Designing a minibinder for a LuxR family regulator

How does a small protein hold on to a surface that is part grease and part charge? This site on a LuxR family transcriptional regulator from Herpetosiphon mixes leucines, valines and prolines with acidic and basic side chains. A binder has to cover the nonpolar groups without stranding the polar ones.

The target sequence, possibly a single domain: MSDLTPLELRIVCLIADGKTDRQIAGLLNLKENTVGCYLREIYSKLDVRSRTQLIKRVFDLKLKPEFGGAY

The starting minibinder: MSEREKRIVEYAKELVRKNIKDEEREGAYELAYILVKDMSSEERRRQARRFSRYFEKLRSGEKKSKYSEFELGIIAAIYLVLVELLEEEEQ

This is the structural model for those sequences.
Amino acid sequence: MSDLTPLELRIVCLIADGKTDRQIAGLLNLKENTVGCYLREIYSKLDVRSRTQLIKRVFDLKLKPEFGGAY
Amino acid sequence: MSEREKRIVEYAKELVRKNIKDEEREGAYELAYILVKDMSSEERRRQARRFSRYFEKLRSGEKKSKYSEFELGIIAAIYLVLVELLEEEEQ
């Protein structure tokens, strides 16, 4: 998994805080389509396919630190 | 804080330094805070204990991480924020 850029990490923070694409665009002074492009790159870097999967992946980090691993 | 807990805190700090680039570190802690800010004090204590046990096993070599370097850095940041918030509650 590739590292996120500072801007990409900021977008992930905003998504985790419950912001919509429109709100993110406004906060970052970007077009909604530009936010969509950033999101597609973030999805690729984090190996997820949707906003819902991104949110789940991020919140799983706090809920399920691996203790024994399922193999 | 016990000596064991101090060692785990230092291990987590090292994980953040090694796994999160300098320019990304502030964002990593911001994300960590967002993920835990709505937890009750009791839930924060429970999670801090879970993370501490997990890191102890990673540090000792008893367990290998299934998380990427970046994800492990974020998990370490979550633990450090939990510890900081719990310490602030004790003041």

Every structure and outcome here comes from computer prediction, with nothing measured in an assay. Each design is compared with the baseline, the best design so far. Residues belong to the binder unless identified as the target's.

What happens with methionine in place of Leu35 and leucine in place of Ile78? Leu35, in helix 2, touches the target's Val58, Phe59 and Lys62, while Ile78, in helix 4, meets its Leu61 and Lys62.

Result: The design underperforms in silico, with no reliable docking. Both changes are nonpolar, so shape may matter here.

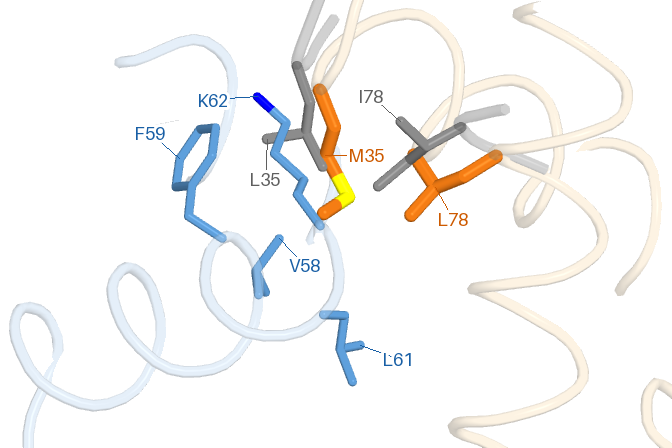
Methionine at 35 and leucine at 78 near the target's Val58, Phe59, Leu61 and Lys62, with old side chains gray, new ones orange and target residues blue. Dashes in these pictures mark polar contacts in a single prediction; the discussion ignores those that don't recur across predictions.

What about lysine in place of Arg7, tyrosine in place of Ile34, methionine in place of Leu35 and isoleucine in place of Tyr67? Arg7 has no lasting contact. Ile34 lies against the target's Cys13, Ala16 and Asp17, and the loop residue Tyr67 against its Leu61, Pro65 and Glu66.

Result: Predicted binding is weaker and the placement uncertain. Several interface positions change at once, so blame cannot be assigned.

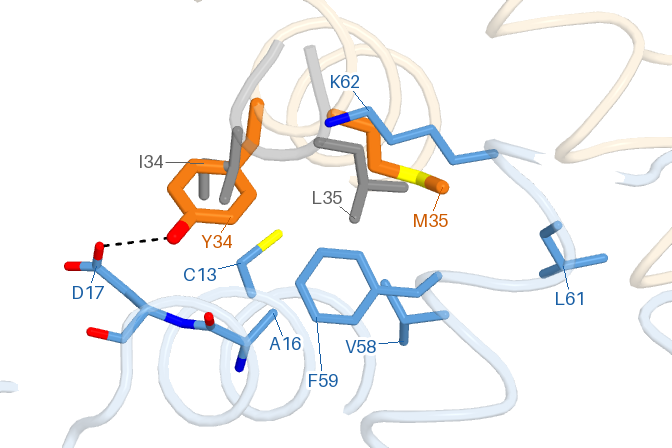
Tyrosine at 34 and methionine at 35 near the target's Cys13, Ala16, Val58 and Phe59.

How does tyrosine in place of Lys66 fare? This loop lysine rests against the target's Glu66.

Result: It scores below the baseline and finds no dependable position. Losing a positive charge beside an acidic residue may be the cost.

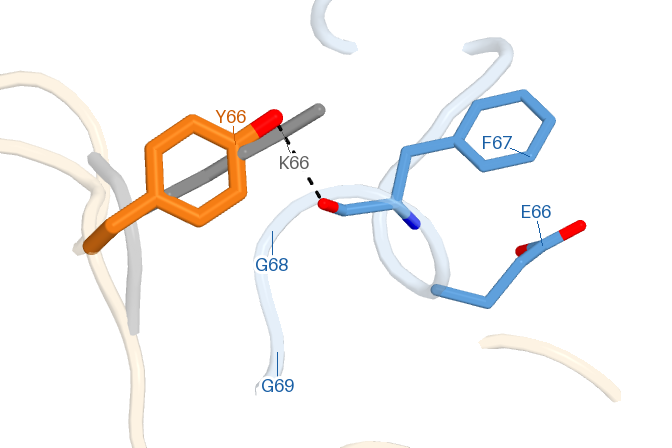
Tyrosine at 66 near the target's Glu66 and Phe67.

What follows from arginine in place of Lys21, tryptophan in place of Glu30, histidine in place of Tyr54 and valine in place of Phe70? On the target, Lys21 touches Asp3, Glu30 forms a salt bridge with Arg10, Tyr54 covers Pro65 through Phe67, and Phe70 meets Leu4.

Result: The combination underperforms in silico, leaving the complex poorly defined. Tryptophan cannot keep the salt bridge, one of several possible causes.

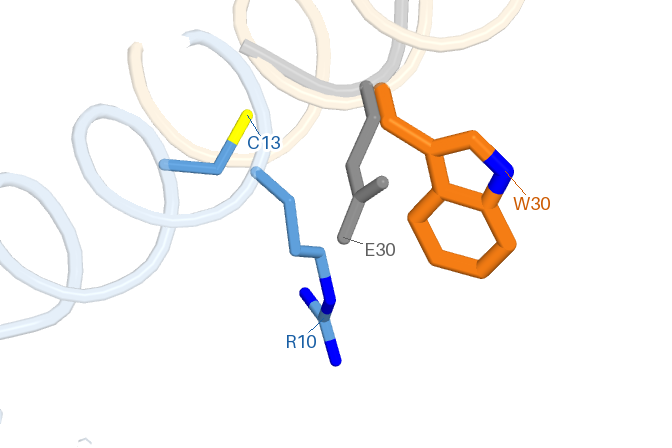
Tryptophan at 30, laid onto the earlier design's pose, near the target's Arg10 and Cys13.

What does valine in place of Gln47 do? This helix 3 glutamine only grazes the target's Lys62.

Result: Predicted binding is stronger, and this becomes the baseline. Valine is just as peripheral, so the effect is probably indirect. Arg50 gains a hydrogen bond to the target's Lys62 backbone and Phe70 reaches its Leu9, while Tyr67 lets go of its Leu61 and Glu66.

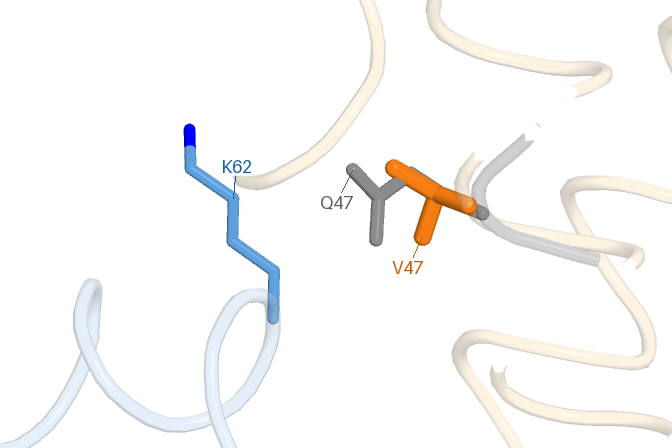
Valine at 47 beside the target's Lys62.

How about tyrosine in place of Phe51 with valine in place of Phe70? Phe51, in helix 3, sits against the target's Lys62 and Pro65, and Phe70, in helix 4, against its Leu4 and Leu9.

Result: The pair scores far below the baseline, without a credible bound arrangement. Valine may be too short to reach the leucines, or tyrosine's hydroxyl may not fit.

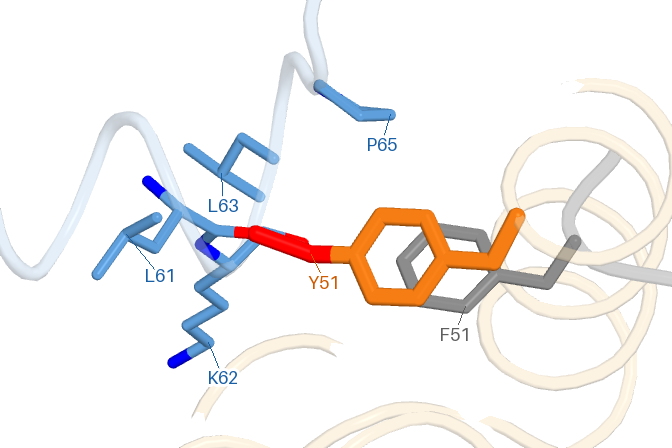
Tyrosine at 51 near the target's Lys62 and Pro65.

And histidine in place of Phe51 with proline in place of Glu69? Phe51 has the same partners as before, while Glu69, early in helix 4, has no consistent ones.

Result: This design outperforms the baseline by a wide margin in silico, and both changes carry forward. His51 stays on the target's Pro65 and hydrogen-bonds to its Lys64 backbone, while Pro69 touches its Met1. A polar ring may suit that exposed backbone, and proline may steady the helix's start, but neither is tested alone.

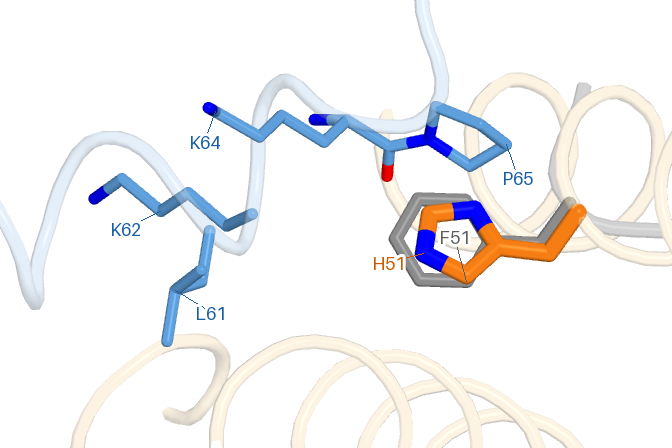
Histidine at 51 near the target's Lys62, Lys64 and Pro65.

What comes of phenylalanine in place of Tyr29 and leucine in place of Phe55? Neither original, in helices 2 and 3 respectively, keeps in touch with the target.

Result: Predicted binding is much weaker. The replacements make no regular contact either, and the small shifts elsewhere do not explain the drop. The binder's own packing may be disturbed.

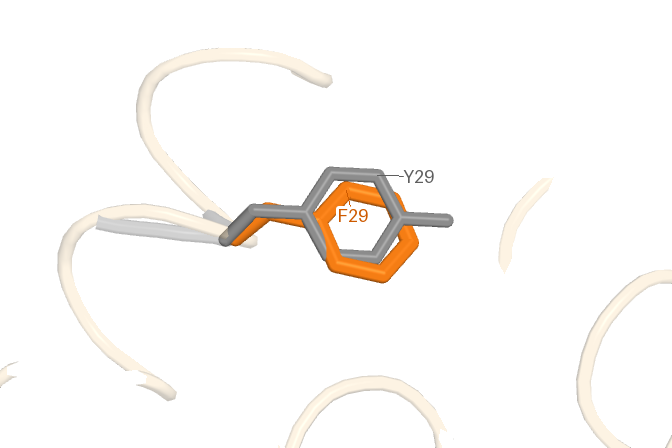
Phenylalanine at 29, with no target residue close enough to draw.

What is the effect of tyrosine in place of Glu23 and histidine in place of Tyr67? Glu23 touches the target's Pro6, and Tyr67 now lies on its Lys64 and Pro65.

Result: The design scores about level with the baseline, which stays. Tyr23 still meets the target's Pro6, and His67 hydrogen-bonds to the backbone of its Pro65 and Gly69. Contacts come and go elsewhere, perhaps cancelling out.

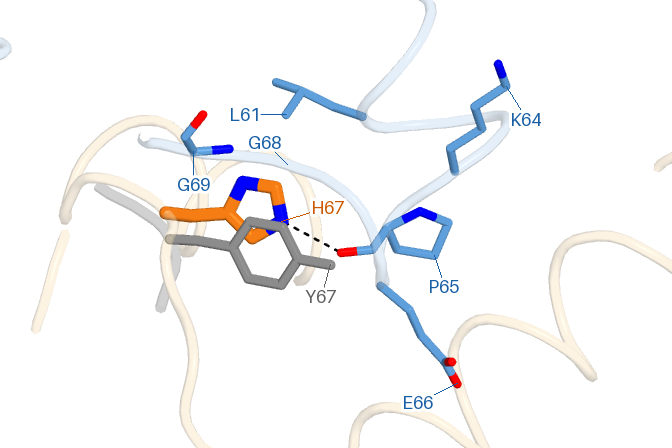
Histidine at 67 near the target's Lys64, Pro65, Gly68 and Gly69.

How does the model respond to histidine in place of Glu71? This helix 4 glutamate leans on the target's Leu61, and in the starting design it also paired with the target's Arg57.

Result: The change underperforms badly in silico, and no clear binding mode emerges. Histidine probably serves poorly because it removes a negative charge near that arginine.

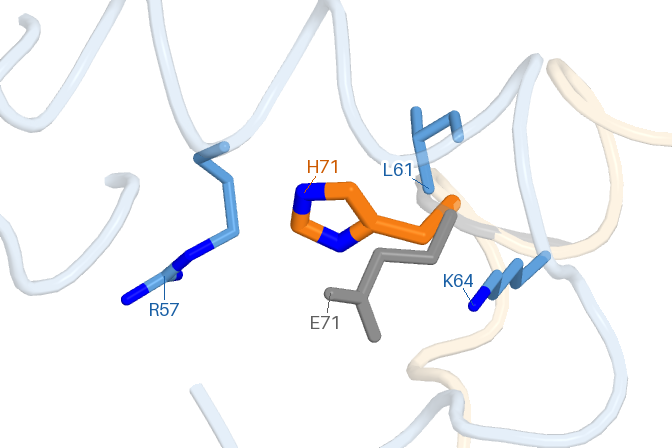
Histidine at 71 near the target's Arg57, Leu61 and Lys64.

Does tyrosine in place of Arg25 make a difference? The arginine sits in helix 2 with no persistent target contact.

Result: It scores below the baseline. Tyr25 also stays off the target, while Arg50 loses a hydrogen bond to the target's Leu63 backbone and Glu24 leaves its Thr5. The contacts offer no direct explanation.

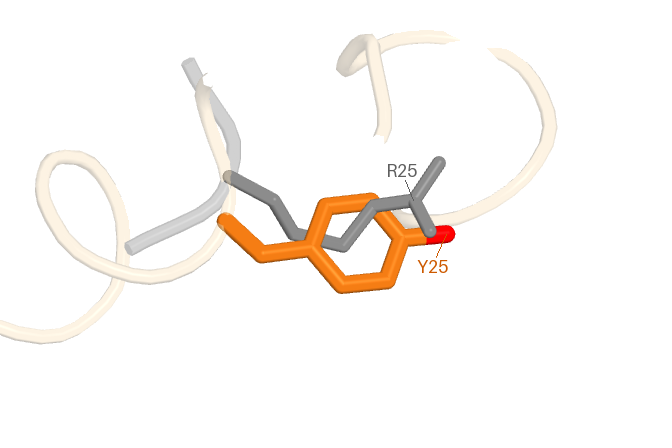
Tyrosine at 25, with no target residue near enough to show.

What does leucine in place of Phe55 do alone? Phe55 has no regular partner on the target.

Result: Predicted binding is weaker, though Leu55 remains outside the interface. The ring may help support the binder's fold. The larger drop when Tyr29 also changed suggests that its replacement added a cost.

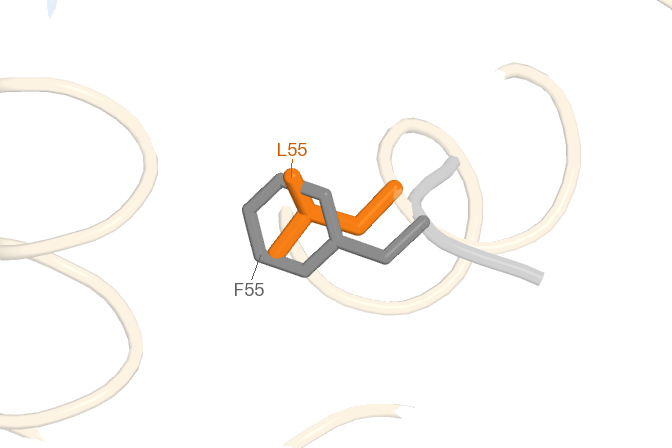
Leucine at 55, with no target residue within drawing range.

What happens with threonine in place of Ile34 and glutamine in place of Ile74? Ile34 spans the target's Cys13, Ala16 and Asp17, and Ile74, in helix 4, touches its Leu61.

Result: The design scores well below the baseline. Thr34 no longer reaches the target's Cys13, and Gln74 puts a polar group against its Leu61. Either could weaken the nonpolar packing.

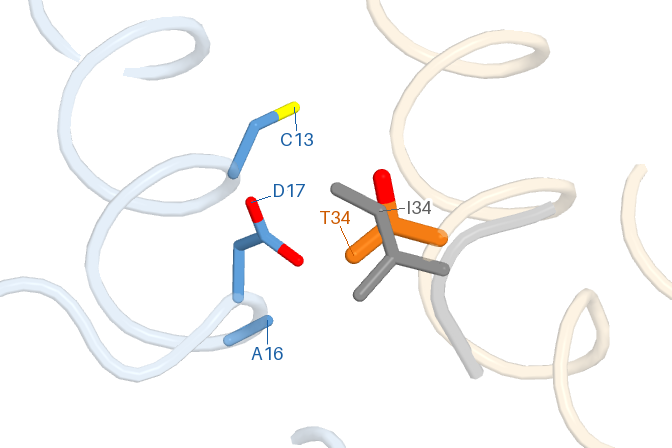
Threonine at 34 near the target's Cys13, Ala16 and Asp17.

How do leucine in place of Ile20, proline in place of Asp22, glutamine in place of Glu24 and tyrosine in place of Arg25 fare together? All lie around the start of helix 2, and only Glu24 regularly touches the target, at Thr5 and Pro6.

Result: The set outperforms the baseline in silico and replaces it. Gln24 hydrogen-bonds to the target's Leu4 backbone and lies against its Leu9, which Phe70 also regains. A neutral amide plausibly suits that spot, though no change is isolated. Tyr25 was unfavorable alone, so it may just be riding along.

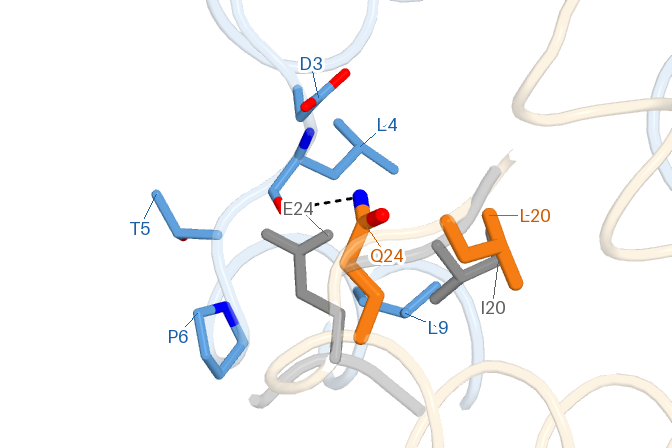
Glutamine at 24 and leucine at 20, with the target's Leu4, Thr5, Pro6 and Leu9.

What about tryptophan in place of Ala28, serine in place of Glu30, methionine in place of Ile34 and asparagine in place of Lys37? Ala28 brushes the target's Leu9 and Ile34 covers its Cys13 and Ala16. Glu30 and Lys37 form salt bridges with its Arg10 and Asp17, respectively.

Result: Predicted binding is far weaker, with no trustworthy placement. Lost charge pairing is a likely contributor, as is crowding from tryptophan.

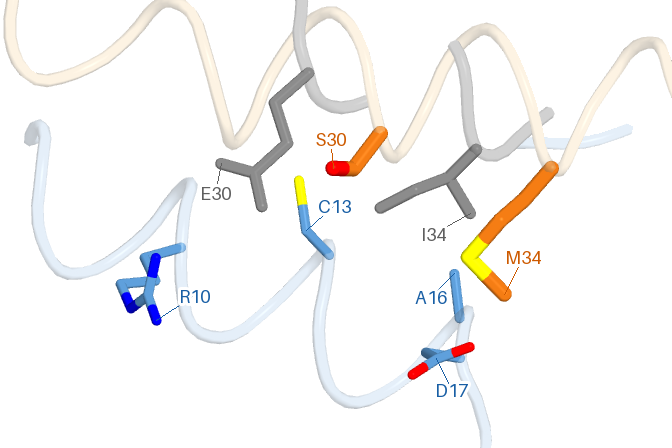
Methionine at 34 and serine at 30 near the target's Arg10, Cys13, Ala16 and Asp17.

What does asparagine in place of Leu31 bring? This helix 2 leucine nestles against the target's Val12, Cys13 and Val58.

Result: The design falls far below the baseline, and the model cannot dock it with assurance. An amide on this greasy patch would probably shed water without finding good hydrogen-bonding partners.

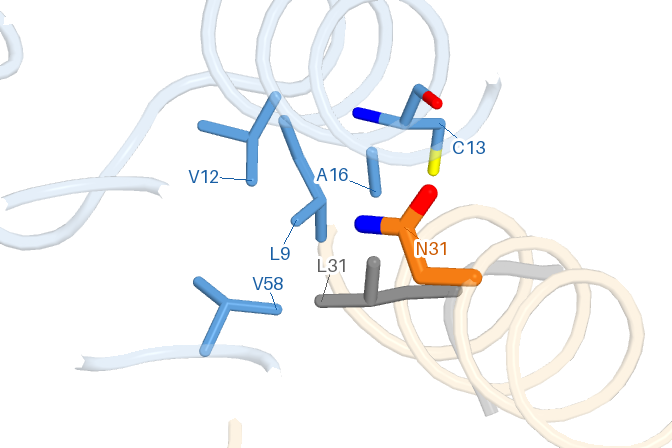
Asparagine at 31, laid onto the earlier design's pose, near the target's Val12, Cys13 and Val58.

How does phenylalanine in place of Leu35 turn out? Leu35 rests on the target's Val58 and Phe59 and makes a backbone hydrogen bond with its Lys62.

Result: It underperforms sharply in silico. Phe35 touches the same residues, but the hydrogen bond disappears and Leu31 loses the target's Val58. The ring seems to displace helix 2, suggesting that this spot favors leucine's particular shape.

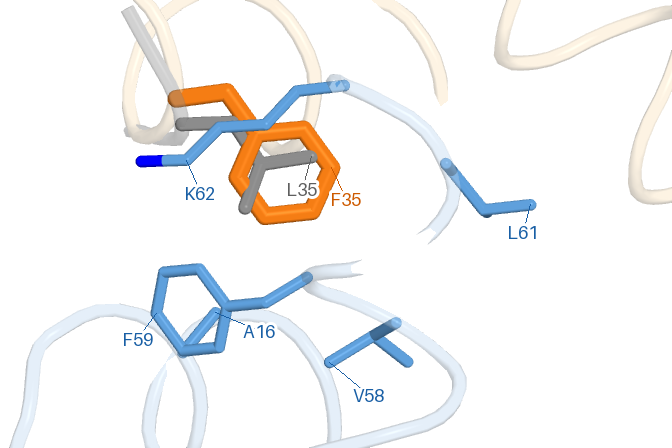
Phenylalanine at 35 near the target's Val58, Phe59 and Lys62.

What follows from tyrosine in place of Leu35, arginine in place of Lys66, glycine in place of Tyr67 and aspartate in place of Glu71? Leu35 sits as before. On the target, Lys66 skims Gly68 and Gly69, Tyr67 covers those glycines plus Leu61 and Pro65, and Glu71 pairs with Arg57.

Result: Predicted binding is much weaker. Asp71 keeps the salt bridge and Arg66 stays peripheral. Tyr35 trades the target's Phe59 for its Ala16, and Gly67 retains only a backbone hydrogen bond to its Gly68. A poor fit at 35 and the missing ring at 67 are plausible causes.

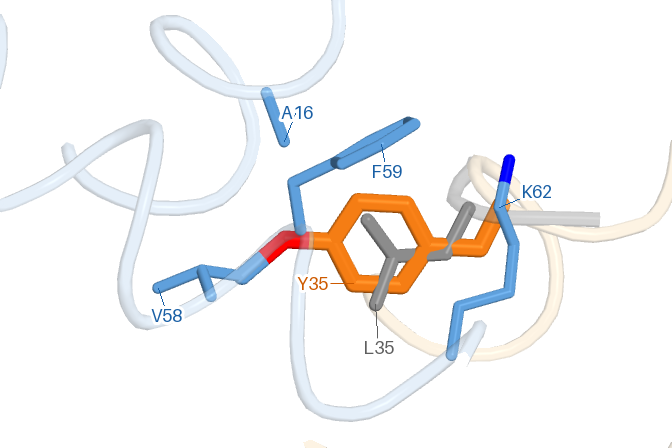
Tyrosine at 35 near the target's Ala16, Val58, Phe59 and Lys62.

The best design overall carries Leu20, Pro22, Gln24, Tyr25, Val47, His51 and Pro69. It scores far above the starting minibinder, with a confidently predicted interface.

Its sequence: MSEREKRIVEYAKELVRKNLKPEQYEGAYELAYILVKDMSSEERRRVARRHSRYFEKLRSGEKKSKYSPFELGIIAAIYLVLVELLEEEEQ

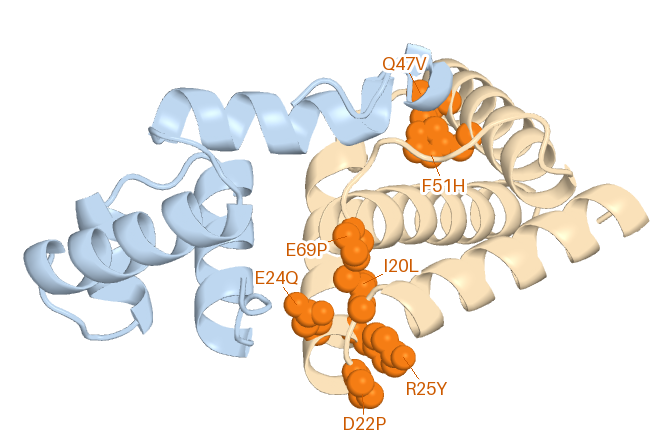
The whole final complex, with the target pale blue, the binder pale orange and side chains that differ from the start as orange spheres.

What does this target want? The predictions favor a closely fitted aliphatic center: Leu31, Ile34 and Leu35 over the target's Val12, Cys13, Ala16, Val58 and Phe59, with Ile74, Ile75 and Ile78 around its Leu61. Phe70 covers the target's leucines, including Leu4 and Leu9, while Tyr54 and Tyr67 lie on its Pro65.

Around that center, they favor complementary charges, with Glu30 and Glu71 facing the target's Arg10 and Arg57, and Lys37 and Lys57 facing its Asp17 and Glu66. Gln24 and His51 offer polar groups near the target's backbone, though both arrived with other changes and His51's hydrogen bond is absent from the final model.

The predictions argue against a polar residue at 31, an aromatic ring at 35 and removing the acid at 71. They also favor keeping Lys66 and Phe55, since even positions with little or no target contact can affect predicted binding.